# Reading a nanobody's interface with an HPr protein

The target is an HPr family phosphocarrier protein from *Oceanobacillus*: MDKIGSYKIKLNDNMHMKEVLKLHQIASNCSSNIYLYREQMIADTKNLPKLLSFFLTTSADQTFSMIIDGENAEKDHKEITSFLERDTINVLYEADYHINEDESIVI

The starting binder is a nanobody (VHH): QLQLVESGGGLVQAGGSLRLSCTASGSAYIMGWFRQGPGKEREFVAVIIVASGDPYYVDSVKGRFTISRDNAKNTLYLQMNSLKSEDTAVYYCAAVSDDEDSLEDYWGKGTRVTVSS

Structure prediction before any mutation:
């Protein structure tokens, strides 16, 4: 049964292109699939054009969810958590889900 | 500090072509084109990874626009074919420095493209 992790994120400032590229690099090396979700917009972090478009349209003080579908190696997990500690990012909360999802907190 | 100077904008009829140029004063890891249409937010158009030459495009321009770079001239190009009225925008060159400790994005002043119907 696979694990689904999530972070609810609020931007403190607009994401710089170099930050978006770093996230893309991290995601591309991960065995999990990492998605960003806001309103009706979804971005696969392994798809650079979609990821750039997502952040270009996401203003400071807006919130979105990062959804991590699957397991990651210890090194890759540390890179994700370290990335989330940067000044532009404020993690409001995090949650884990079972493969048979319930109706818990919003992703 | 990296400086970017765009050129090549102008007035063109629908179906026509233009080539935009952007000369950079220094080295970059990634260079690209963004645009802002009248009353719209700035949007991604195309980016190229300098080391590999790998290009990426927004779906609406795939097959019509080509991004390329001349290493010797340190110049980025955007070849725009089959232009449509919705391509009317100010086009901005952008670059990400290859300085590992910098988060700065560098932007040109923009070049105006107007596509008349």

The site spans two mostly helical stretches of the target. One runs from the loop residues Met15 and His16 into Met17, Lys18, Glu19 and Leu21. The other is largely hydrophobic and includes Leu48, Pro49, Leu52 and Leu56. Numbering is sequential along each chain, with no antibody scheme applied.

All structures and effects on binding described here are computed predictions, not laboratory measurements. Each mutant is built on, and compared with, the best design so far, called the baseline. Replacements are always in the binder.

## The long binder loop and its neighbours

Q: What do Val96→Leu and Asp99→Leu do to the starting design?

A: The modelled interface deteriorates. In the baseline, Val96 rests against target Met17 and Lys18, and Asp99 makes a backbone hydrogen bond to that lysine. The mutant cannot be placed reliably, so crowding at 96 and lost charge at 99 are only possible explanations.

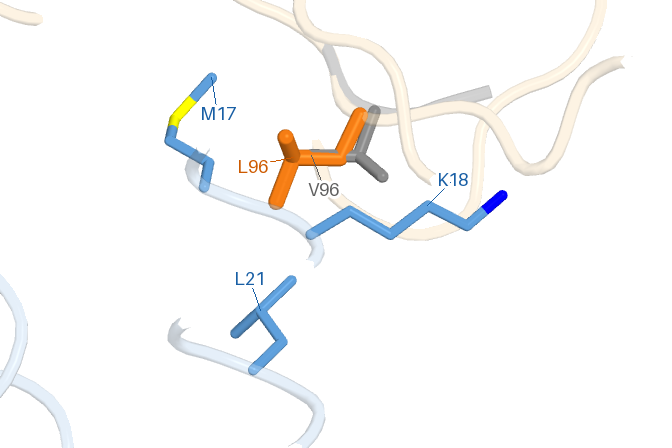
Val96→Leu overlaid on the baseline pose near target Met17, Lys18 and Leu21, with the old side chain gray, the new one orange and the target blue. Only one of the repeated predictions is pictured each time, with dashes for its possible hydrogen bonds; the discussion ignores those that don't recur across predictions.

Q: How about Asp99→Tyr with Ser102→Gln?

A: This pair also makes the modelled interface deteriorate. Both original residues hold target Lys18 through backbone hydrogen bonds. Larger side chains might disturb the loop's shape, but there is no dependable pose to check.

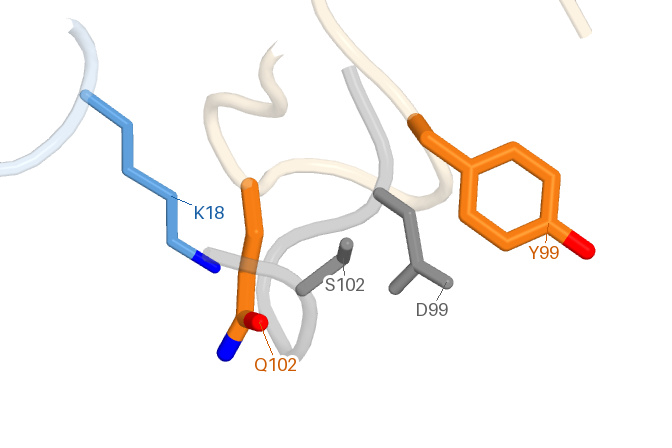
Asp99→Tyr and Ser102→Gln beside target Lys18.

Q: What follows from Ala94→Arg and Leu103→Gln?

A: Again the modelled interface deteriorates. Ala94 only grazes target Met17, while Leu103 brushes target His16, Lys18 and Glu19. The mutant's placement is uncertain, though a long, charged arginine may be awkward beside the nonpolar methionine.

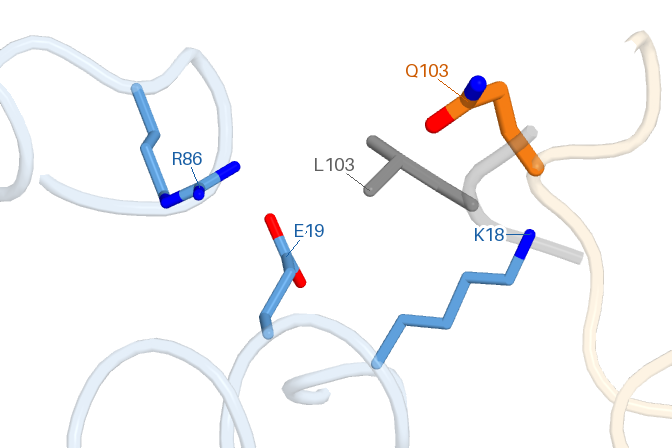
Leu103→Gln with target Lys18, Glu19 and Arg86.

Q: What happens with Ala28→Thr and Ser102→Asp?

A: The modelled interface improves greatly, and both replacements enter the baseline. Position 28 has no lasting target contact before or after, and Asp102 keeps the serine's backbone hydrogen bond to target Lys18. The contacts therefore do not explain the gain. A negative charge near the lysine plausibly helps, but neither replacement is tested alone.

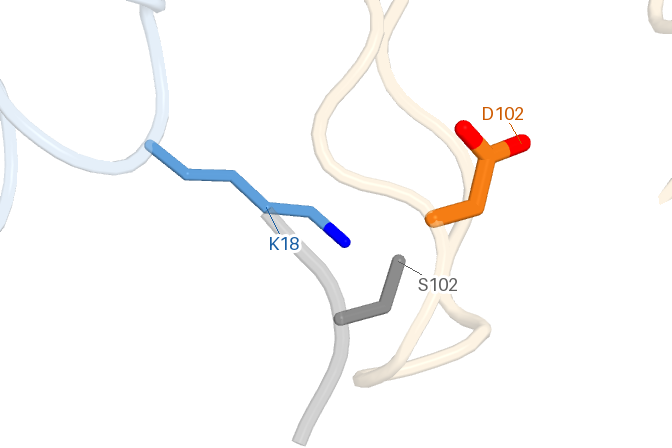
Ser102→Asp next to target Lys18.

Q: Where do Tyr29→Glu and Ser97→Arg lead?

A: To an improved modelled interface, so both are carried forward. Position 29 trades packing against target Leu21 for a salt bridge with target Lys18, while position 97 retains its backbone hydrogen bond to the lysine. Binder Ile49 now meets target Leu21, and binder Val47 gains packing against target Leu52. The charge pairing may contribute, although the credit belongs to the two replacements jointly.

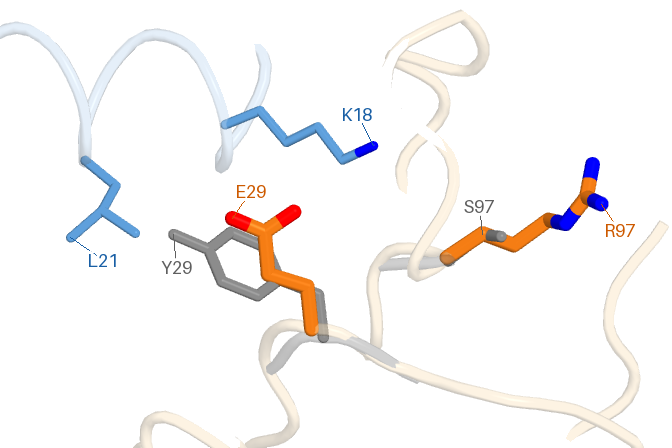
Tyr29→Glu and Ser97→Arg with target Lys18 and Leu21.

## Around target His16, Met17 and Lys18

Q: What is the effect of Glu104→Gln and Asp105→Asn?

A: The modelled interface deteriorates sharply. Glu104 only skims target His16, but Asp105 lies against target His16 and Met17 and hydrogen-bonds to the Met17 backbone. With both acids turned into amides, no convincing pose emerges. Since their shapes hardly change, charge or hydrogen bonding is the likely issue.

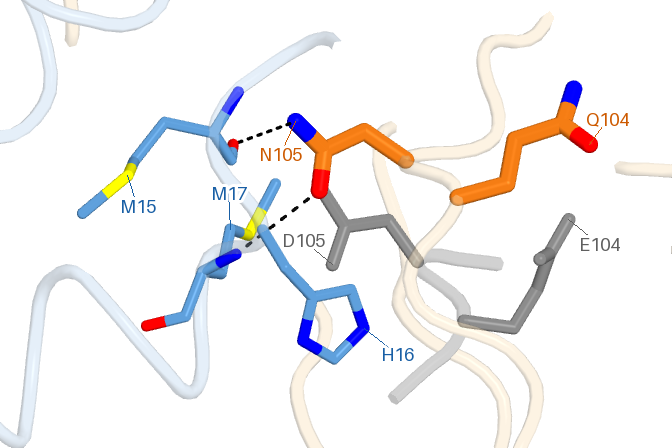
Glu104→Gln and Asp105→Asn near target Met15, His16 and Met17.

Q: How does a mutant with Ile49→Glu and Val96→Glu fare?

A: Its modelled interface deteriorates severely. Ile49 normally covers target Leu21, and Val96 touches target Met17 and Lys18. The mutant finds no settled position, perhaps because burying carboxylates against nonpolar groups is costly even with a lysine nearby.

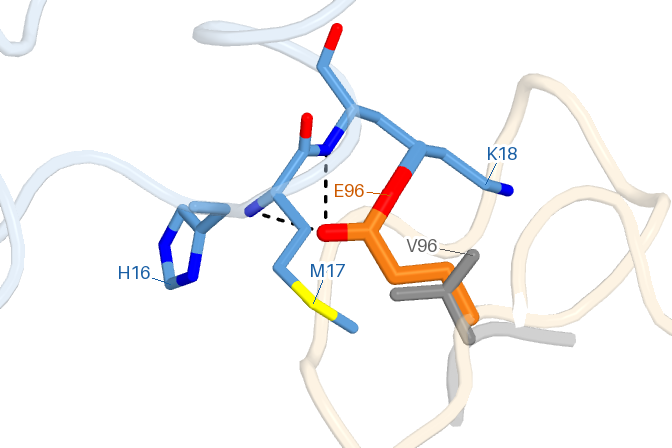
Val96→Glu with target His16, Met17 and Lys18.

Q: And Tyr56→Arg together with Asp105→Leu?

A: The modelled interface deteriorates heavily. Tyr56 sits against target Leu48 and Pro49, an unlikely home for a charge, and a leucine side chain cannot reproduce Asp105's hydrogen bond to the target Met17 backbone. Either change could explain why the mutant has no trustworthy pose.

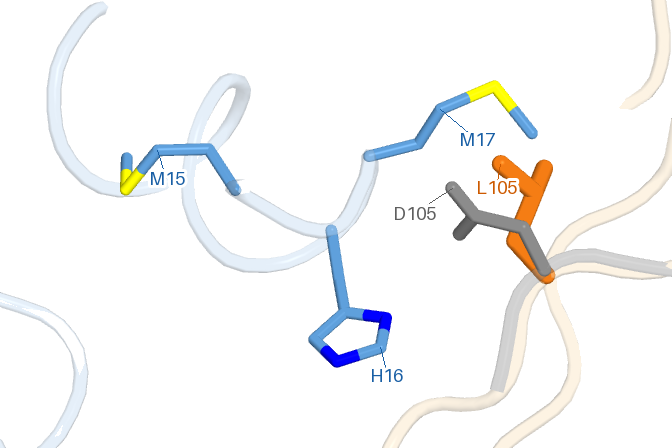
Asp105→Leu overlaid on the baseline pose beside target Met15, His16 and Met17.

Q: What comes of Ala95→Phe and Asp99→Gln?

A: The modelled interface deteriorates. Position 95 still only grazes target Met17, and position 99 keeps its backbone hydrogen bond to target Lys18, so the contacts offer no explanation. Losing a negative charge near the lysine is one candidate.

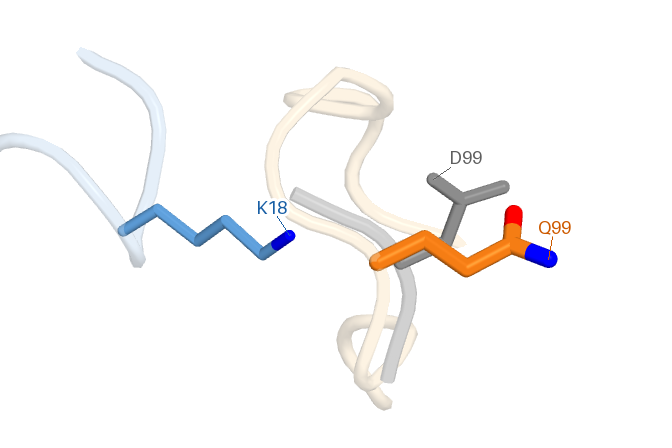
Asp99→Gln beside target Lys18.

Q: What does Val96→Ala do on its own?

A: It improves the modelled interface and joins the baseline. Alanine gives up the valine's contact with target Met17 but stays against Lys18. Binder Glu29 and Ile30 gain packing on that lysine, while binder Leu103 loses a backbone hydrogen bond to target His16. A smaller side chain may let its neighbours close around Lys18, which fits the setbacks of the double mutants with leucine or glutamate here.

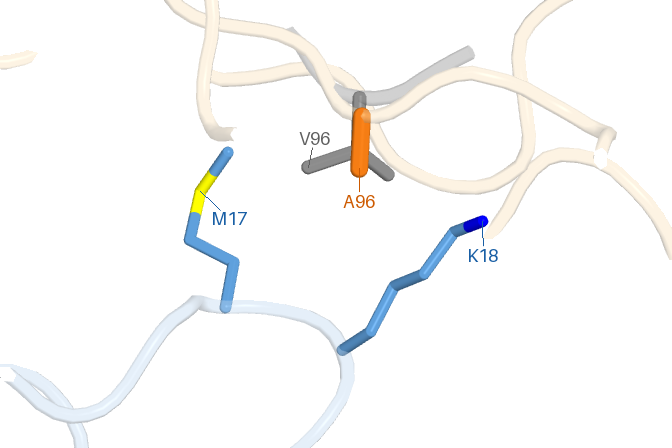
Val96→Ala with target Met17 and Lys18.

## The patch at target Leu21, Leu48 and Pro49

Q: How do Tyr56→Leu and Ala94→Leu compare with the baseline?

A: The modelled interface deteriorates markedly. Leu56 reaches target Leu48 but loses the tyrosine's contact with Pro49, while position 94 stays against target Met17. Binder Glu29, Val47 and Ile49 also lose their packing on target Lys18, Leu52 and Leu21, respectively. A broad ring may span this patch better, though extra bulk at 94 could also shift the binder.

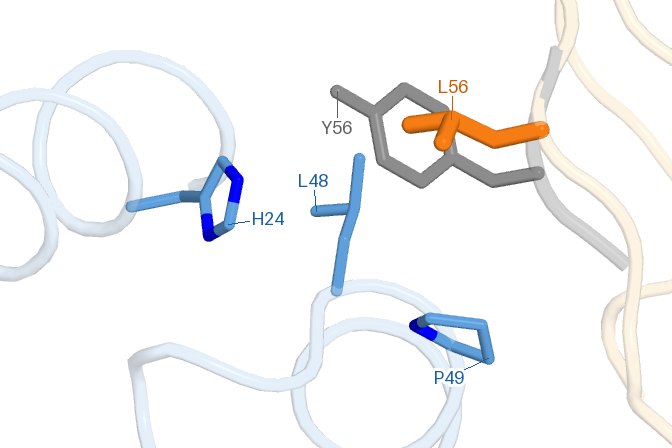
Tyr56→Leu near target His24, Leu48 and Pro49.

Q: What about Ile49→Tyr alone?

A: A large deterioration of the modelled interface follows. Tyrosine keeps the contact with target Leu21 and adds Leu48, but binder Glu29 stops packing on target Lys18, and binder Ile30 loses target Met17 and Lys18. The larger ring seems to win its new contact at the expense of the fit next door.

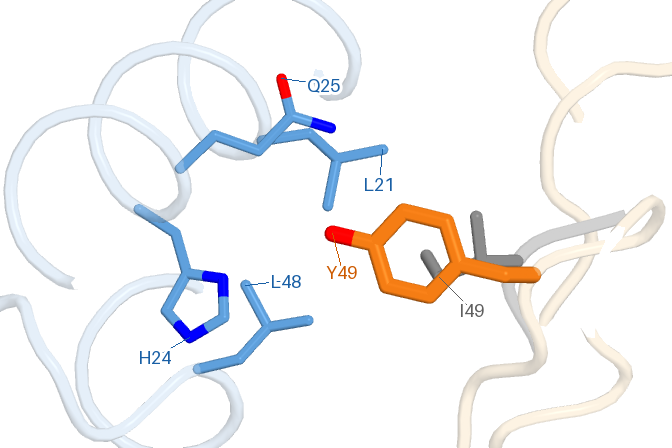
Ile49→Tyr among target Leu21, His24, Gln25 and Leu48.

## The binder's aspartates

Q: What changes with Asp54→Ser and Asp99→Glu?

A: The modelled interface holds about level, and the baseline stays. Neither residue at 54 engages the target consistently, and Glu99 preserves the backbone hydrogen bond to target Lys18. Unlike the earlier replacements at 99, it also preserves the charge, which may be why it is tolerated.

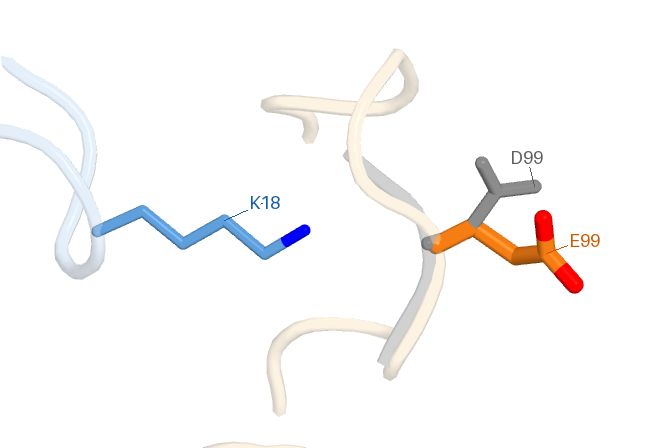
Asp99→Glu beside target Lys18.

Q: How does Asp105→Phe fare by itself?

A: The modelled interface deteriorates steeply. Phenylalanine's ring cannot make the aspartate's hydrogen bond to the target Met17 backbone, and the binder no longer docks with any certainty. This single replacement isolates position 105 and suggests that it needs a compact hydrogen-bond acceptor.

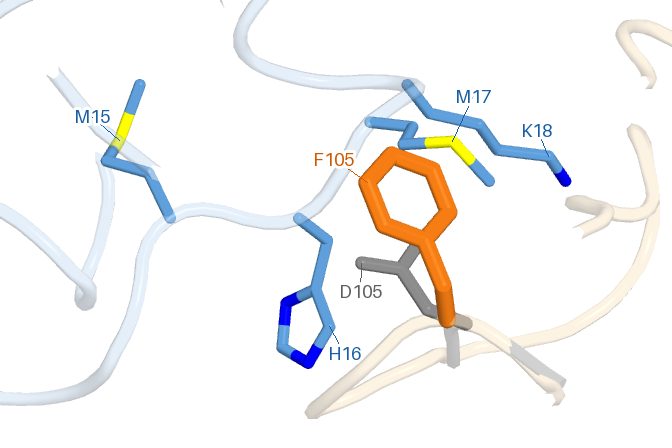
Asp105→Phe overlaid on the baseline pose with target Met15, His16, Met17 and Lys18.

Q: What results from Asp102→Ser and Asp105→Lys?

A: Here too the modelled interface deteriorates greatly. The baseline's hydrogen bonds from Asp102 to target Lys18 and from Asp105 to target Met17 give way to an uncertain pose. Serine at 102 is compatible with docking in the starting design, so the charge reversal at 105 is the stronger suspect.

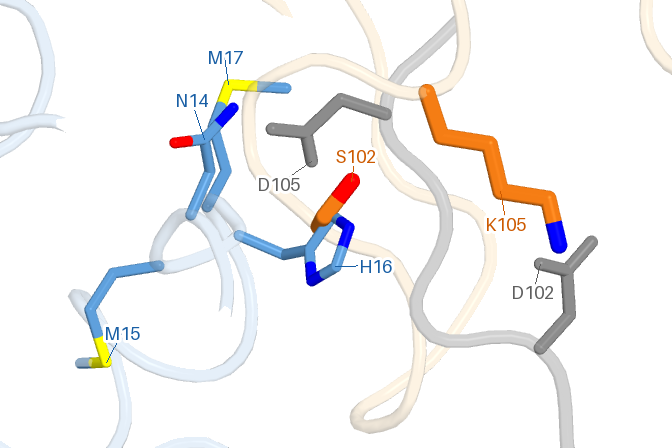
Asp102→Ser and Asp105→Lys overlaid on the baseline pose near target Asn14, Met15, His16 and Met17.

Q: What do Ile30→Phe and Asp105→Phe do together?

A: The modelled interface deteriorates by a wide margin. Ile30 nestles against target Met17, Lys18 and Leu21, and Asp105 against target His16 and Met17, but the mutant has no reliable placement. Asp105→Phe is damaging alone, so the effect of Phe30 remains unknown.

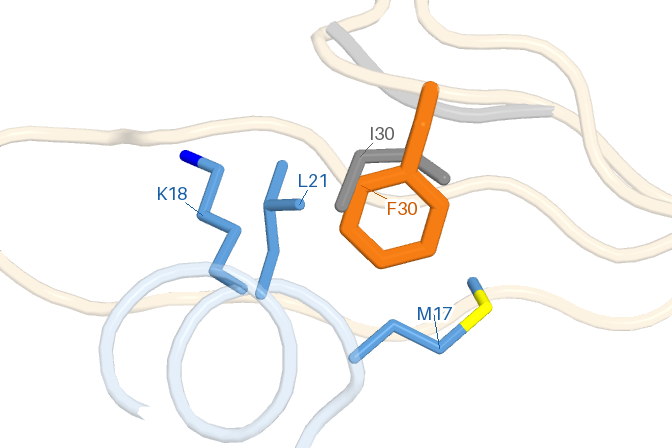
Ile30→Phe overlaid on the baseline pose with target Met17, Lys18 and Leu21.

## The whole interface

The best design carries Ala28→Thr, Tyr29→Glu, Val96→Ala, Ser97→Arg and Ser102→Asp. Its interface is confidently modelled and greatly improved over the start.

Its sequence is: QLQLVESGGGLVQAGGSLRLSCTASGSTEIMGWFRQGPGKEREFVAVIIVASGDPYYVDSVKGRFTISRDNAKNTLYLQMNSLKSEDTAVYYCAAARDDEDDLEDYWGKGTRVTVSS

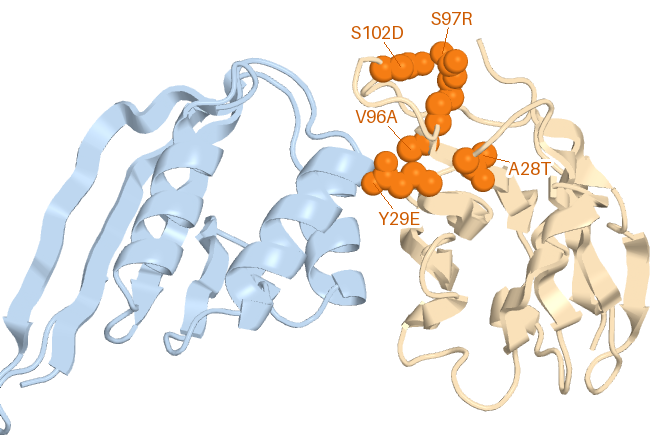
The whole complex, with the target pale blue, the binder pale orange and side chains that differ from the start as orange spheres.

The predictions favor a binder that surrounds target Lys18, with a salt bridge from Glu29, backbone hydrogen bonds from positions 97, 99 and 102, and a small alanine at 96. Acidic side chains appear to suit 99 and 102, although that evidence comes from paired replacements. The predictions also favor keeping Asp105 against the target Met17 backbone, since every mutant that replaces it fares far worse.

Hydrophobic packing supplies most of the rest. Binder Ile30 and Ile49 cover target Leu21, and the ring of binder Tyr56 spans target Leu48 and Pro49. Binder Phe34, Phe44 and Val47, never varied here, together meet target Met17, Pro49, Leu52 and Leu56.

The clearest things to avoid are bulky rings at binder positions 49 and 105. Paired replacements also caution against charge at 49, 56 or 96, extra bulk at 94 to 96, and removing the long loop's acids.